The site on this putative pre-16S rRNA nuclease from a Candidatus Saccharibacteria bacterium poses a mixed chemical problem. A helix bearing acidic and small side chains lies beside a strand with accessible backbone groups, and charged loops border both. An antibody has to cover the nonpolar patches while replacing the hydrogen bonds that polar groups would otherwise make with water. All structures and outcomes here reflect a prediction model's view of the interface, not laboratory measurements.

Target: MTQREYILGIDYGAQRVGVAVAHEVARLPRPLQTLKNDGSLMQQLEVLVNQESVARIVVGVPRNMDGSSSEQSSACEAFANELGGRVDVPVQTFDETLSSVEAEAALKRIGKPYSKPDIDAMAASLILERYITEGANA

Starting antibody Fv: VH: QVQLVQSGAEVKKPGASVKVSCKASGYNFTVRIIHWVRQAPGQRLEWMGWILPPNGATKYSQKFQGRVTITRDTSASTAYMELSSLRSEDTAVYYCAGGGYGRYPIWTFVYWGQGTLVTVSS VL: DIQMTQSPSTLSASVGDRVTITCRASQSIRTFLAWYQQKPGKAPKLLIYDASRLQSGVPSRFSGSGSGTEFTLTISSLQPDDFATYYCQQAYRSTTTFGQGTKVEIK

The two are predicted to dock like this:
């Protein structure tokens, strides 16, 4: 058995799915890639889980500023549950209020050229960063 | 507030089938996996399977594969578990269970139905 | 399937005692372990998830620890309400499994 040591972060969207990774010990999130949200998505994620030696998956669930749910929140939760039935690693959700504006700002601070899919992958990385930070404070 | 309410106790003969219902109320039945777990008298809890209500996808414990069928009625916010070819060893309390929201791993059971006793006797 | 083994099977204790229950997994489940309390005729109640996180509404005298294959549930000062059966569960795989249980009885 390949030892699984990575956390996969997911920013689920209607058209694109941003993916990031962080090693469970080093805990330094980085963007990985962005996938199209089409009929092959779940299969691609299954493959990615194995290729990146993933031990757990965190799916960001956006909440309104008051903590209430939205249509996007429900879509993210449904996706996380479906993914949990497809992969052989734990899946969990993480409530967050990140936006593409925050992810793009992070990319601008890096100062390298970037595309729209890069924003999605960066958003996943920021979700992982917040997840790790809040988990350490528990 | 999430509640899982199950159908009442049943008495069955060997070889029959039983179908137990689990009605969910609270936020968004169609988002979360519903699990079925049983407990024979004095025995450990035993996971039987789950259903993802939005699309009806299921996974079953290998022990129950071929005898258990889990379904849902989305309009009624209700999941069902049917166990066929009953034997006396199937006498147990049957529970439906659901995961919580947020940081819970999705296979951690936060919400439980009250249980349904199924007695299988000659 | 991942086998979950609890010890002891039965434990006699007095109010105020420190109680420790152990759970061993047949392979690493990292921290994906939950503890449940069950009283006769009732559904199980979640106490601890992710090995050490206390569920809302559970008294702080309950604590969990461990990772990998070895886990413990501790009750720092046993109360009358704590006489029950306790189960561990691996929440690591979708084919989740439970320990055989530990019954905590009055001495």
């Amino acid at each position: 058995m390949t030892q699984r040591e990575y956390i996969l972060g997911i920013d689920y969207g209607a058209q694109r799915v941003g993916v990031a990774v962080a090693h469970e010990v080093a805990r330094l999130p980085r963007p990985l890639q962005t996938l199209k949200n089409d009929g092959s998505l779940m299969q691609q994620l299954e493959v990615l889980v194995n290729q990146e030696s993933v031990a757990r998956i965190v799916v960001g669930v956006p909440r309104n500023m008051d903590g209430s749910s939205s249509e996007q929140s429900s879509a993210c939760e449904a996706f996380a549950n479906e993914l949990g039935g497809r992969v052989d690693v734990p899946v969990q959700t993480f409530d967050e209020t990140l936006s593409s504006v925050e992810a793009e700002a992070a990319l601008k601070r890096i100062g390298k050229p970037y595309s729209k899919p890069d924003i999605d992958a960066m958003a996943a990385s920021l979700i992982l960063e917040r997840y790790i930070t809040e988990g350490a404070n528990a | 507030q999430v509640q899982l309410v199950q159908s009442g106790a049943e008495v069955k003969k060997p070889g029959a089938s039983v179908k137990v219902s689990c009605k969910a109320s609270g936020y968004n039945f169609t988002v979360r996996i519903i699990h079925w777990v049983r407990q024979a008298p004095g025995q450990r809890l035993e996971w039987m399977g789950w259903i993802l209500p939005p699309n009806g996808a299921t996974k079953y414990s290998q022990k129950f594969q071929g005898r258990v069928t889990i379904t849902r009625d989305t309009s009624a916010s209700t999941a069902y578990m049917e166990l066929s070819s009953l034997r006396s060893e199937d006498t147990a309390v049957y529970y439906c269970a659901g995961g919580g929201y947020g940081r819970y791993p999705i296979w951690t059971f936060v919400y439980w139905g009250q249980g349904t006793l199924v007695t299988v006797s000659s | 399937d991942i086998q979950m083994t609890q010890s002891p099977s039965t434990l006699s204790a007095s109010v105020g005692d420190r109680v420790t229950i152990t759970c061993r997994a047949s392979q690493s489940i990292r921290t994906f372990l939950a503890w449940y309390q069950q009283k006769p005729g009732k559904a199980p109640k979640l106490l601890i998830y992710d090995a050490s996180r206390l569920q809302s509404g559970v008294p702080s005298r309950f604590s969990g620890s461990g990772s990998g294959t070895e886990f413990t549930l501790t009750i720092s000062s046993l109360q009358p309400d704590d006489f029950a059966t306790y189960y561990c569960q691996q929440a690591y795989r979708s084919t989740t499994t439970f320990g055989q249980g530990t019954k905590v009885e009055i001495k």

Numbering is sequential along each chain, not by an antibody scheme. Antibody residues are marked VH or VL, and unmarked residues belong to the target.

In the starting model, the first two VH loops lay against the helix around N81, and CDR-H3 hydrogen-bonded along V91 to T93. VL covered P90 and formed salt bridges with E24 and D88. This design was the first running best.

## Mutant 1: VH Y27→S, V31→W and L52→Q

VH Y27 had no consistent target contact, VH V31 rested against E77, and VH L52 lay on N81 and E82. With all three replaced, the modelled interface deteriorated sharply, and the starting design was kept.

The mutant could not be placed reliably on the target. A bulky tryptophan may have crowded the helix, or glutamine may have been a poor substitute for nonpolar leucine, but the effects could not be separated.

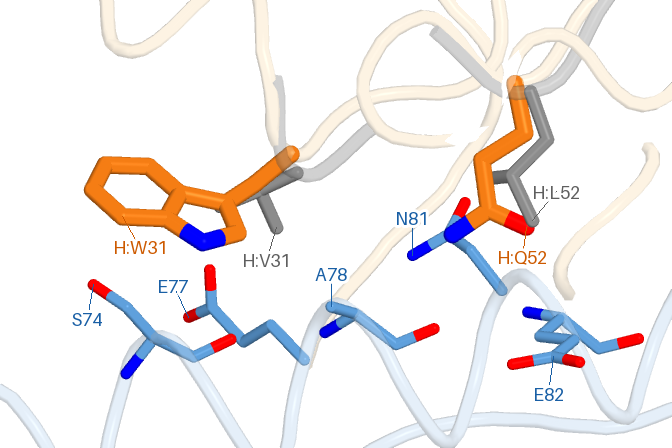
VH V31→W and L52→Q, laid onto the earlier pose near S74, E77, A78, N81 and E82, with old side chains gray, new ones orange and target residues blue. Dashes in these pictures mark polar contacts in a single prediction; the text counts only contacts that most of the models share.

## Mutant 2: VH P54→G

VH P54, in CDR-H2, made no lasting contact with the target. Predicted affinity rose with glycine, and this mutant became the running best.

The glycine made none either, so contacts did not explain the gain. Removing proline's backbone restraint may have let the loop settle more comfortably.

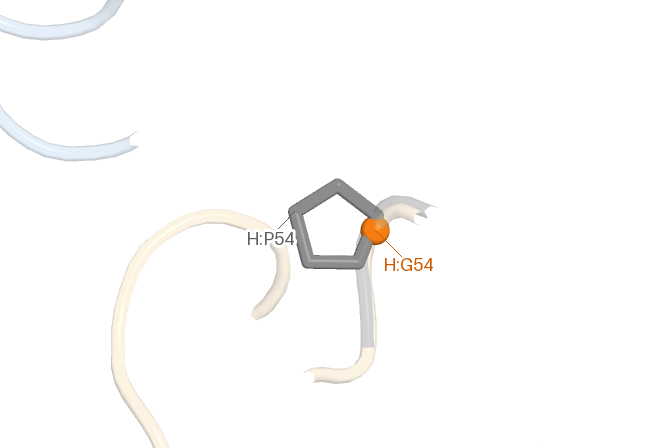
VH P54→G, with no target residue close enough to be drawn.

## Mutant 3: VH Y101→E

In CDR-H3, VH Y101 only grazed E77 and T93. Glutamate was predicted to boost binding and was carried forward.

The new side chain brushed R63 and S69, while VH I106 gained contact with A80. A negative charge near R63 may have helped, although no salt bridge appeared.

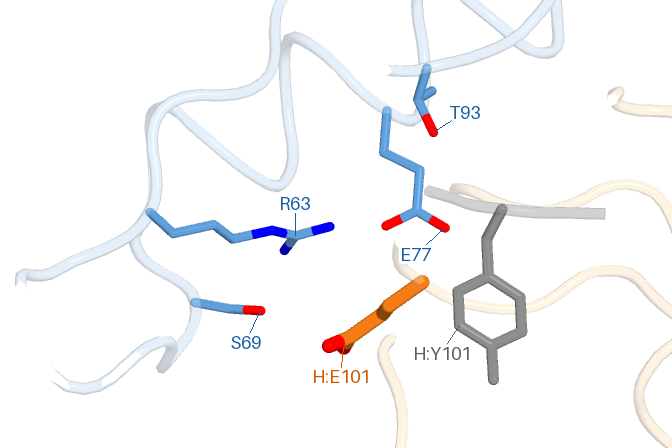
VH Y101→E with R63, S69, E77 and T93.

## Mutant 4: VH V31→A

In the running best, VH V31 of CDR-H1 nestled against S74, E77 and A78, and its backbone hydrogen-bonded to N81. Alanine brought a predicted loss and was dropped.

It kept the backbone bond and the contacts with S74 and A78 but no longer reached E77. Elsewhere, VH R103 lost its salt bridge to E134. Valine's branched side chain probably filled the space against the helix better.

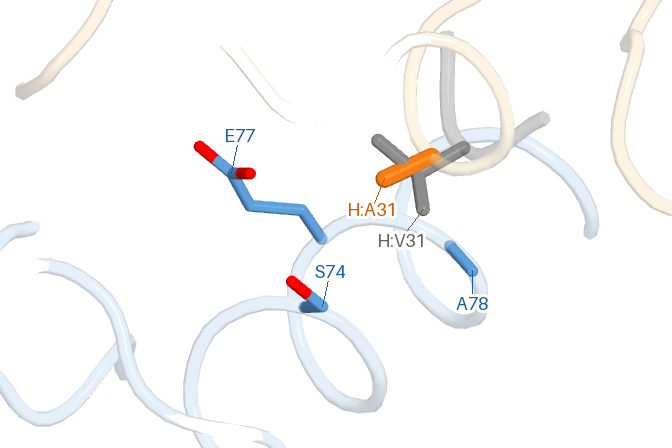
VH V31→A beside S74, E77 and A78.

## Mutant 5: VH R103→A

VH R103 reached from CDR-H3 to the target's C-terminal helix, where it leaned on Y131, hydrogen-bonded to that residue's backbone and paired with E134. Its own backbone bonded to Q92. The alanine mutant was predicted to bind more weakly and was not kept.

Only the bond to Q92 survived. The likely cost was giving up arginine's interactions for a methyl group that offered nothing in return.

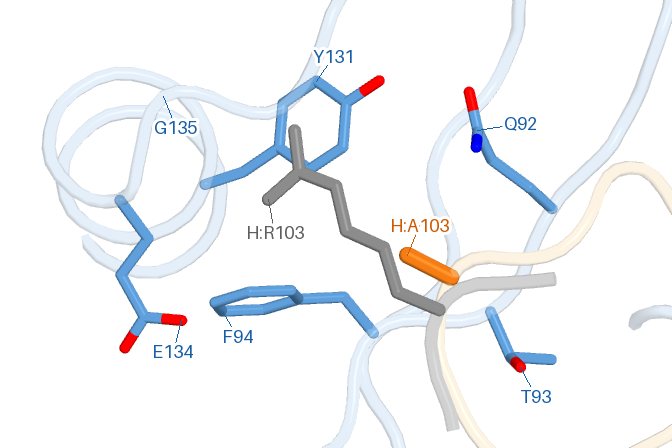
VH R103→A with Q92, T93, F94, Y131, E134 and G135.

## Mutant 6: VH R103→F

Phenylalanine was next tried in place of the same arginine, with its links to Q92, Y131 and E134. Predicted affinity fell steeply, so arginine stayed.

The ring made only glancing contact with T93, and even the backbone bond to Q92 disappeared. Since alanine had preserved that bond, a rigid, bulky ring probably disturbed how the loop met the strand.

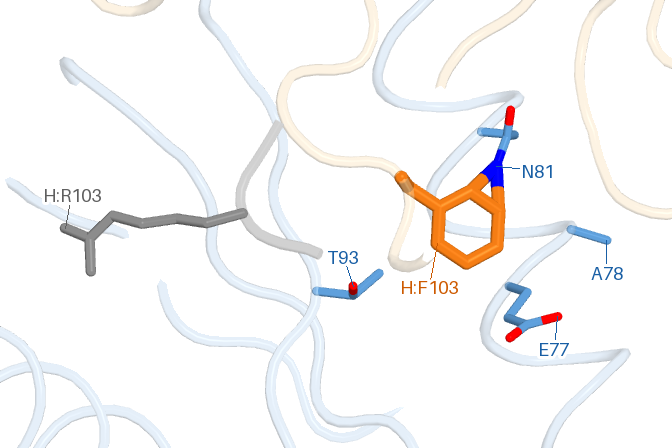
VH R103→F near E77, A78, N81 and T93, with the old binder laid onto the new pose.

## Mutant 7: VH R32→D, VH I33→R and VL R30→E

VH R32 formed a salt bridge with E77, and VH I33 lay against N81 and bonded to it through the backbone. VL R30 paired with E24, bonded to the R4 backbone and touched A55. The combination produced a large predicted loss and was discarded.

The antibody adopted a different pose, in which none of the new residues held on to the target. Putting acids where arginines had faced glutamates plausibly turned attraction into repulsion, though VH I33→R could also have contributed.

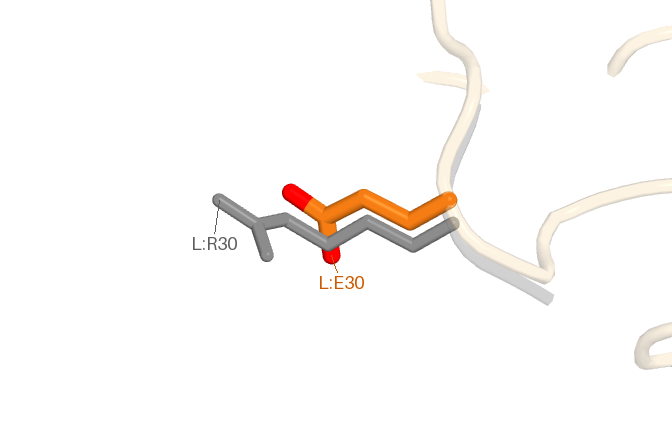
VL R30→E, with the old binder laid onto the new pose and no target residue close enough to be drawn.

## Mutant 8: VH I106→V

VH I106 bridged helix and strand, touching A80, N81 and V91 and pairing backbone to backbone with V91. Shortening it to valine was predicted to diminish binding, and isoleucine was retained.

Valine preserved all of this except the contact with A80, and VH R32 gained contact with E77. Isoleucine's extra carbon apparently mattered for filling the space between helix and strand.

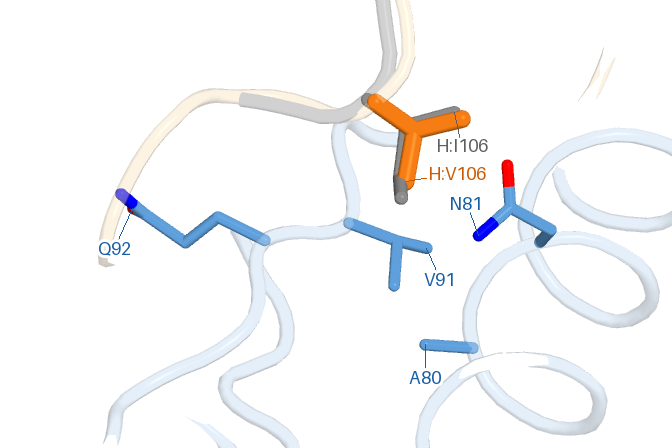
VH I106→V among A80, N81, V91 and Q92.

## Mutant 9: VL Y92→P

VL Y92, in CDR-L3, rested on P90. With proline there, the modelled interface deteriorated, leaving the running best unchanged.

Proline touched D88, V89 and P90. New bonds linked VH G102 to T93, VH W107 to G84 and VL D50 to R56, but VH L52 lost N81 and VH R103 lost Y131. Proline's constrained backbone may have readjusted the whole fit, at a cost the added contacts did not repay.

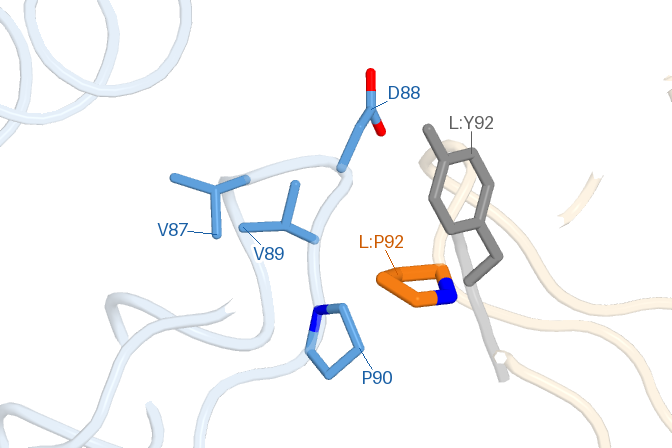
VL Y92→P near V87, D88, V89 and P90, with the old binder laid onto the new pose.

## Mutant 10: VH L52→F, VH R103→S and VL Y92→K

VH L52 lay on N81 and E82, VH R103 engaged Q92, Y131 and E134, and VL Y92 covered P90. Together the replacements were predicted to boost binding, making this the new running best.

VH F52 extended the helix contact to A78. VH S103 gave up arginine's partners but hydrogen-bonded to the D95 backbone, while VL K92 only skimmed D88 and P90. VH R32 and Y104 both gained contact with E77, the tyrosine also hydrogen-bonding to it. Better coverage of the helix may have helped, as may a hydroxyl that alanine and phenylalanine had lacked at VH 103. No single replacement could be credited.

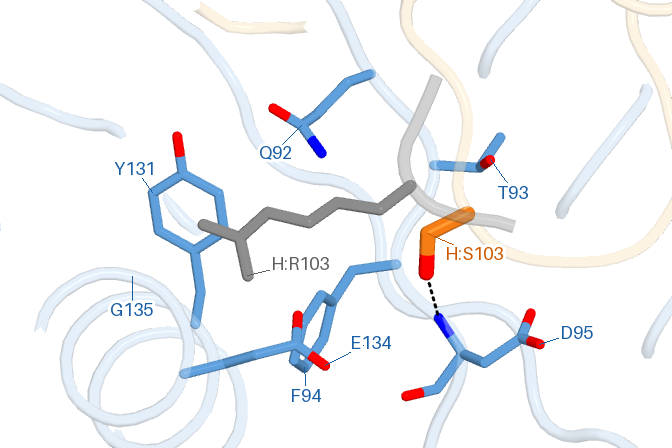
VH R103→S with Q92, T93, F94, D95, Y131, E134 and G135.

## Mutant 11: VH G102→P, VH I106→V and VL S52→R

The backbone of VH G102 bonded to T93, VH I106 contacted A80, N81 and V91, and VL S52 had no regular partner. Predicted affinity fell drastically, and none of the replacements was kept.

No dependable binding arrangement emerged. Valine had already been unfavorable alone, and proline, which lacks a backbone NH and restricts the chain, could have disrupted bonding along the strand. The arginine's part was unclear.

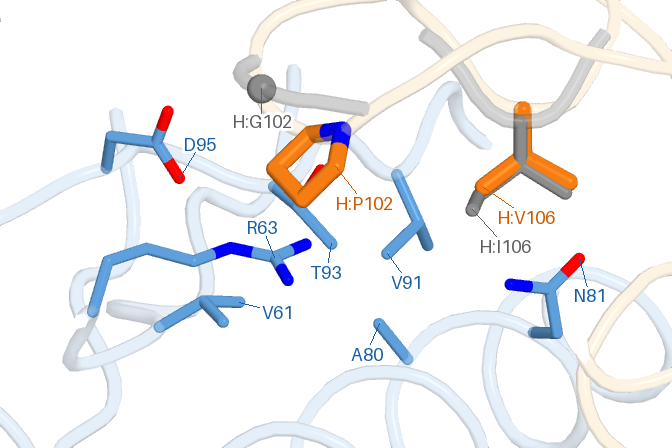
VH I106→V and G102→P with V61, R63, A80, N81, V91, T93 and D95.

## Mutant 12: VH I33→L, VH S103→G and VL D50→S

VH I33 held N81 through side chain and backbone, and VH S103 bonded to the D95 backbone. VL D50 formed a salt bridge with R56 and a hydrogen bond with Y131. The result was a predicted loss, so the running best stood.

Leucine preserved the N81 contacts, glycine bonded to Q92 and T93 instead of D95, and VL S50 lost both partners. VH Y104 also let go of E77 and N81. These losses probably outweighed gains such as a bond from VH N55 to E82, though the responsible replacement was not isolated.

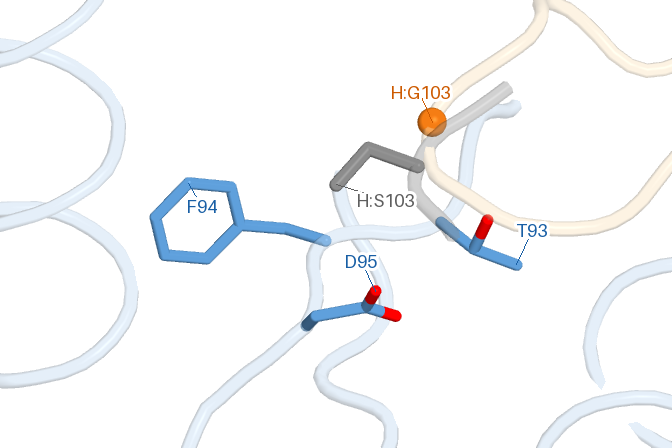
VH S103→G beside T93, F94 and D95.

## Mutant 13: VL T31→W

VL T31, in CDR-L1, hydrogen-bonded to R56. Tryptophan left predicted affinity about the same and was not adopted.

The ring lay against E24 instead, and VL S94 gained hydrogen bonds to D88. The new interactions may simply have balanced the lost one.

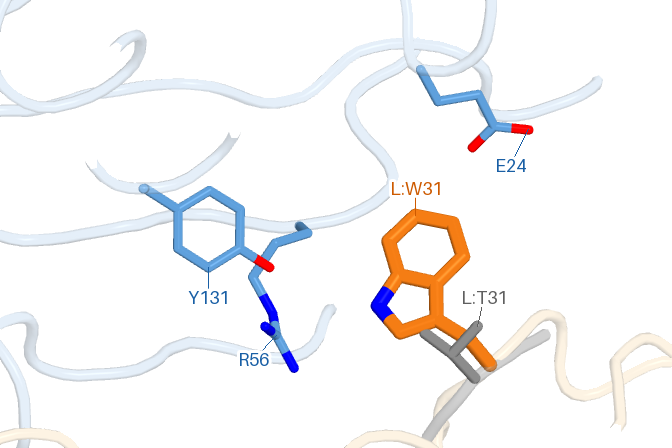
VL T31→W with E24, R56 and Y131.

## Mutant 14: VL T31→Y

Tyrosine was then substituted for the same threonine, the hydrogen-bond partner of R56. The modelled interface was essentially no better or worse, and threonine remained.

Tyrosine touched E24 and hydrogen-bonded to it. VL S94 again engaged D88 and VH S103 met F94, while VL R53 no longer leaned on Y131. This looked like another even exchange.

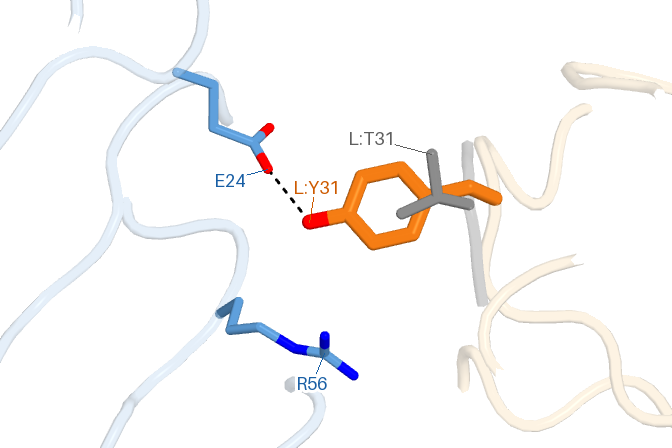
VL T31→Y with E24 and R56.

## Mutant 15: VH P105→S

VH P105 sat in CDR-H3 in light contact with V91 and Q92. Serine made no appreciable difference to predicted binding and was not carried forward.

Its contacts were equally faint, suggesting that neither side chain contributed much and that the loop did not need proline's rigidity here.

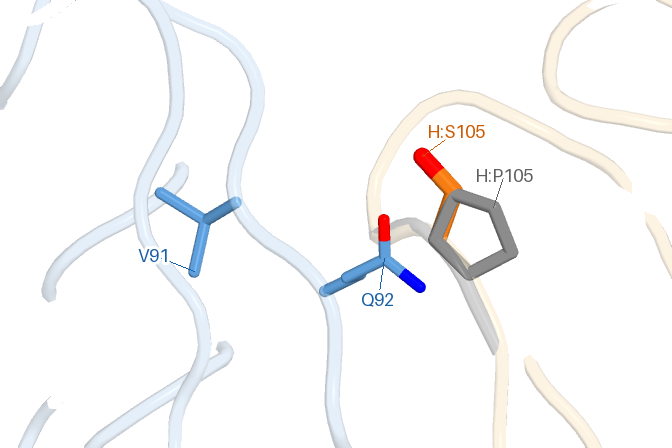
VH P105→S beside V91 and Q92.

## Mutant 16: VL T31→K

This replacement put lysine where VL T31 had bonded to R56. Predicted affinity held roughly steady, and the running best stayed in place.

Lysine brought a positive charge close to R56 without an evident penalty. Together with the aromatic replacements, this suggested a tolerant position whose original hydrogen bond was dispensable.

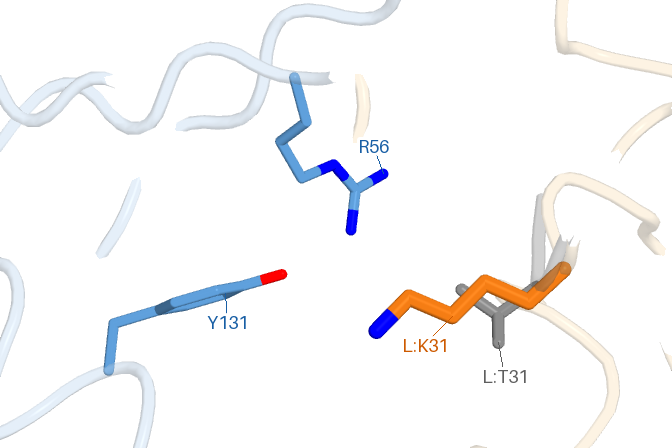
VL T31→K near R56 and Y131.

## Mutant 17: VH F52→S

VH F52 spread over A78, N81 and E82. With serine, the antibody was predicted to bind far more weakly, so phenylalanine was kept.

The pose shifted, and serine bonded to the S74 backbone. VH V31 lost its hold on A78 and N81, and VH R32 no longer rested against E77. A sizeable nonpolar side chain here, as leucine had also been, probably seated the neighboring loop on the helix as well.

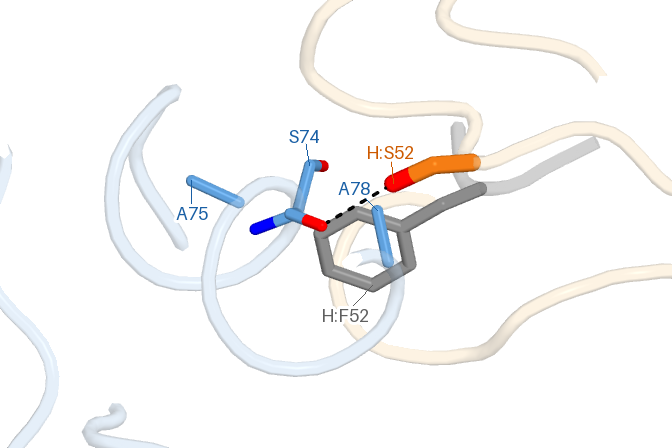
VH F52→S near S74, A75 and A78, with the old binder laid onto the new pose.

## The final design and what the target wants

The overall best was mutant 10, carrying VH L52→F, P54→G, Y101→E and R103→S with VL Y92→K. Its interface was modelled with confidence and represented a large predicted gain over the start.

Final Fv: VH: QVQLVQSGAEVKKPGASVKVSCKASGYNFTVRIIHWVRQAPGQRLEWMGWIFPGNGATKYSQKFQGRVTITRDTSASTAYMELSSLRSEDTAVYYCAGGGEGSYPIWTFVYWGQGTLVTVSS VL: DIQMTQSPSTLSASVGDRVTITCRASQSIRTFLAWYQQKPGKAPKLLIYDASRLQSGVPSRFSGSGSGTEFTLTISSLQPDDFATYYCQQAKRSTTTFGQGTKVEIK

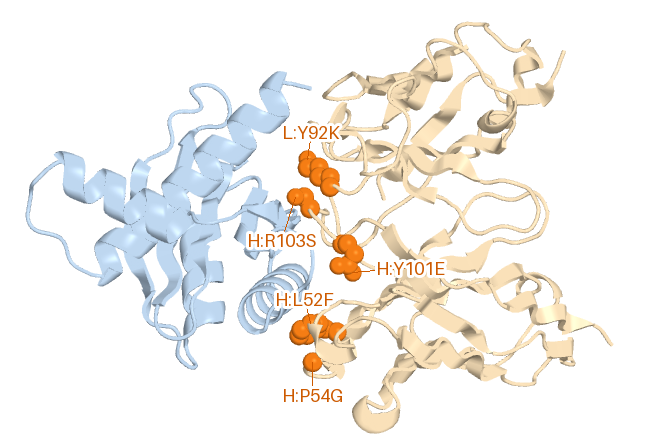
The whole final complex, with the target pale blue, the binder pale orange and side chains that differ from the start as orange spheres.

The predictions favored close nonpolar coverage of the helix from S74 to E82, with valine at VH 31, a large hydrophobic residue at VH 52, and isoleucine at VH 106 reaching both A80 and V91. Shrinking any of these alone brought a predicted loss. In the final model, VH I33 and Y104 also held N81, while VH W50, VH W107 and VL F32 covered the stretch from G84 to P90.

Along the strand from V91 to D95, they favored a CDR-H3 able to make backbone hydrogen bonds. VH 103 fared best with a side chain that could hydrogen-bond, either arginine or, in combination, serine. Opposite charges framed this core, with VH R32 facing E77, VL R30 facing E24 and VL D50 facing R56, although these were only tested alongside other replacements. Glycine at VH 54 and glutamate at VH 101 were preferred despite little direct contact, while VL 31 and VH 105 tolerated the replacements tried.

The predictions argued against a small polar residue at VH 52, alanine or phenylalanine at VH 103, and proline at VL 92. Less certainly, because other replacements came with them, they also disfavored proline at VH 102 and acids facing E77 or E24.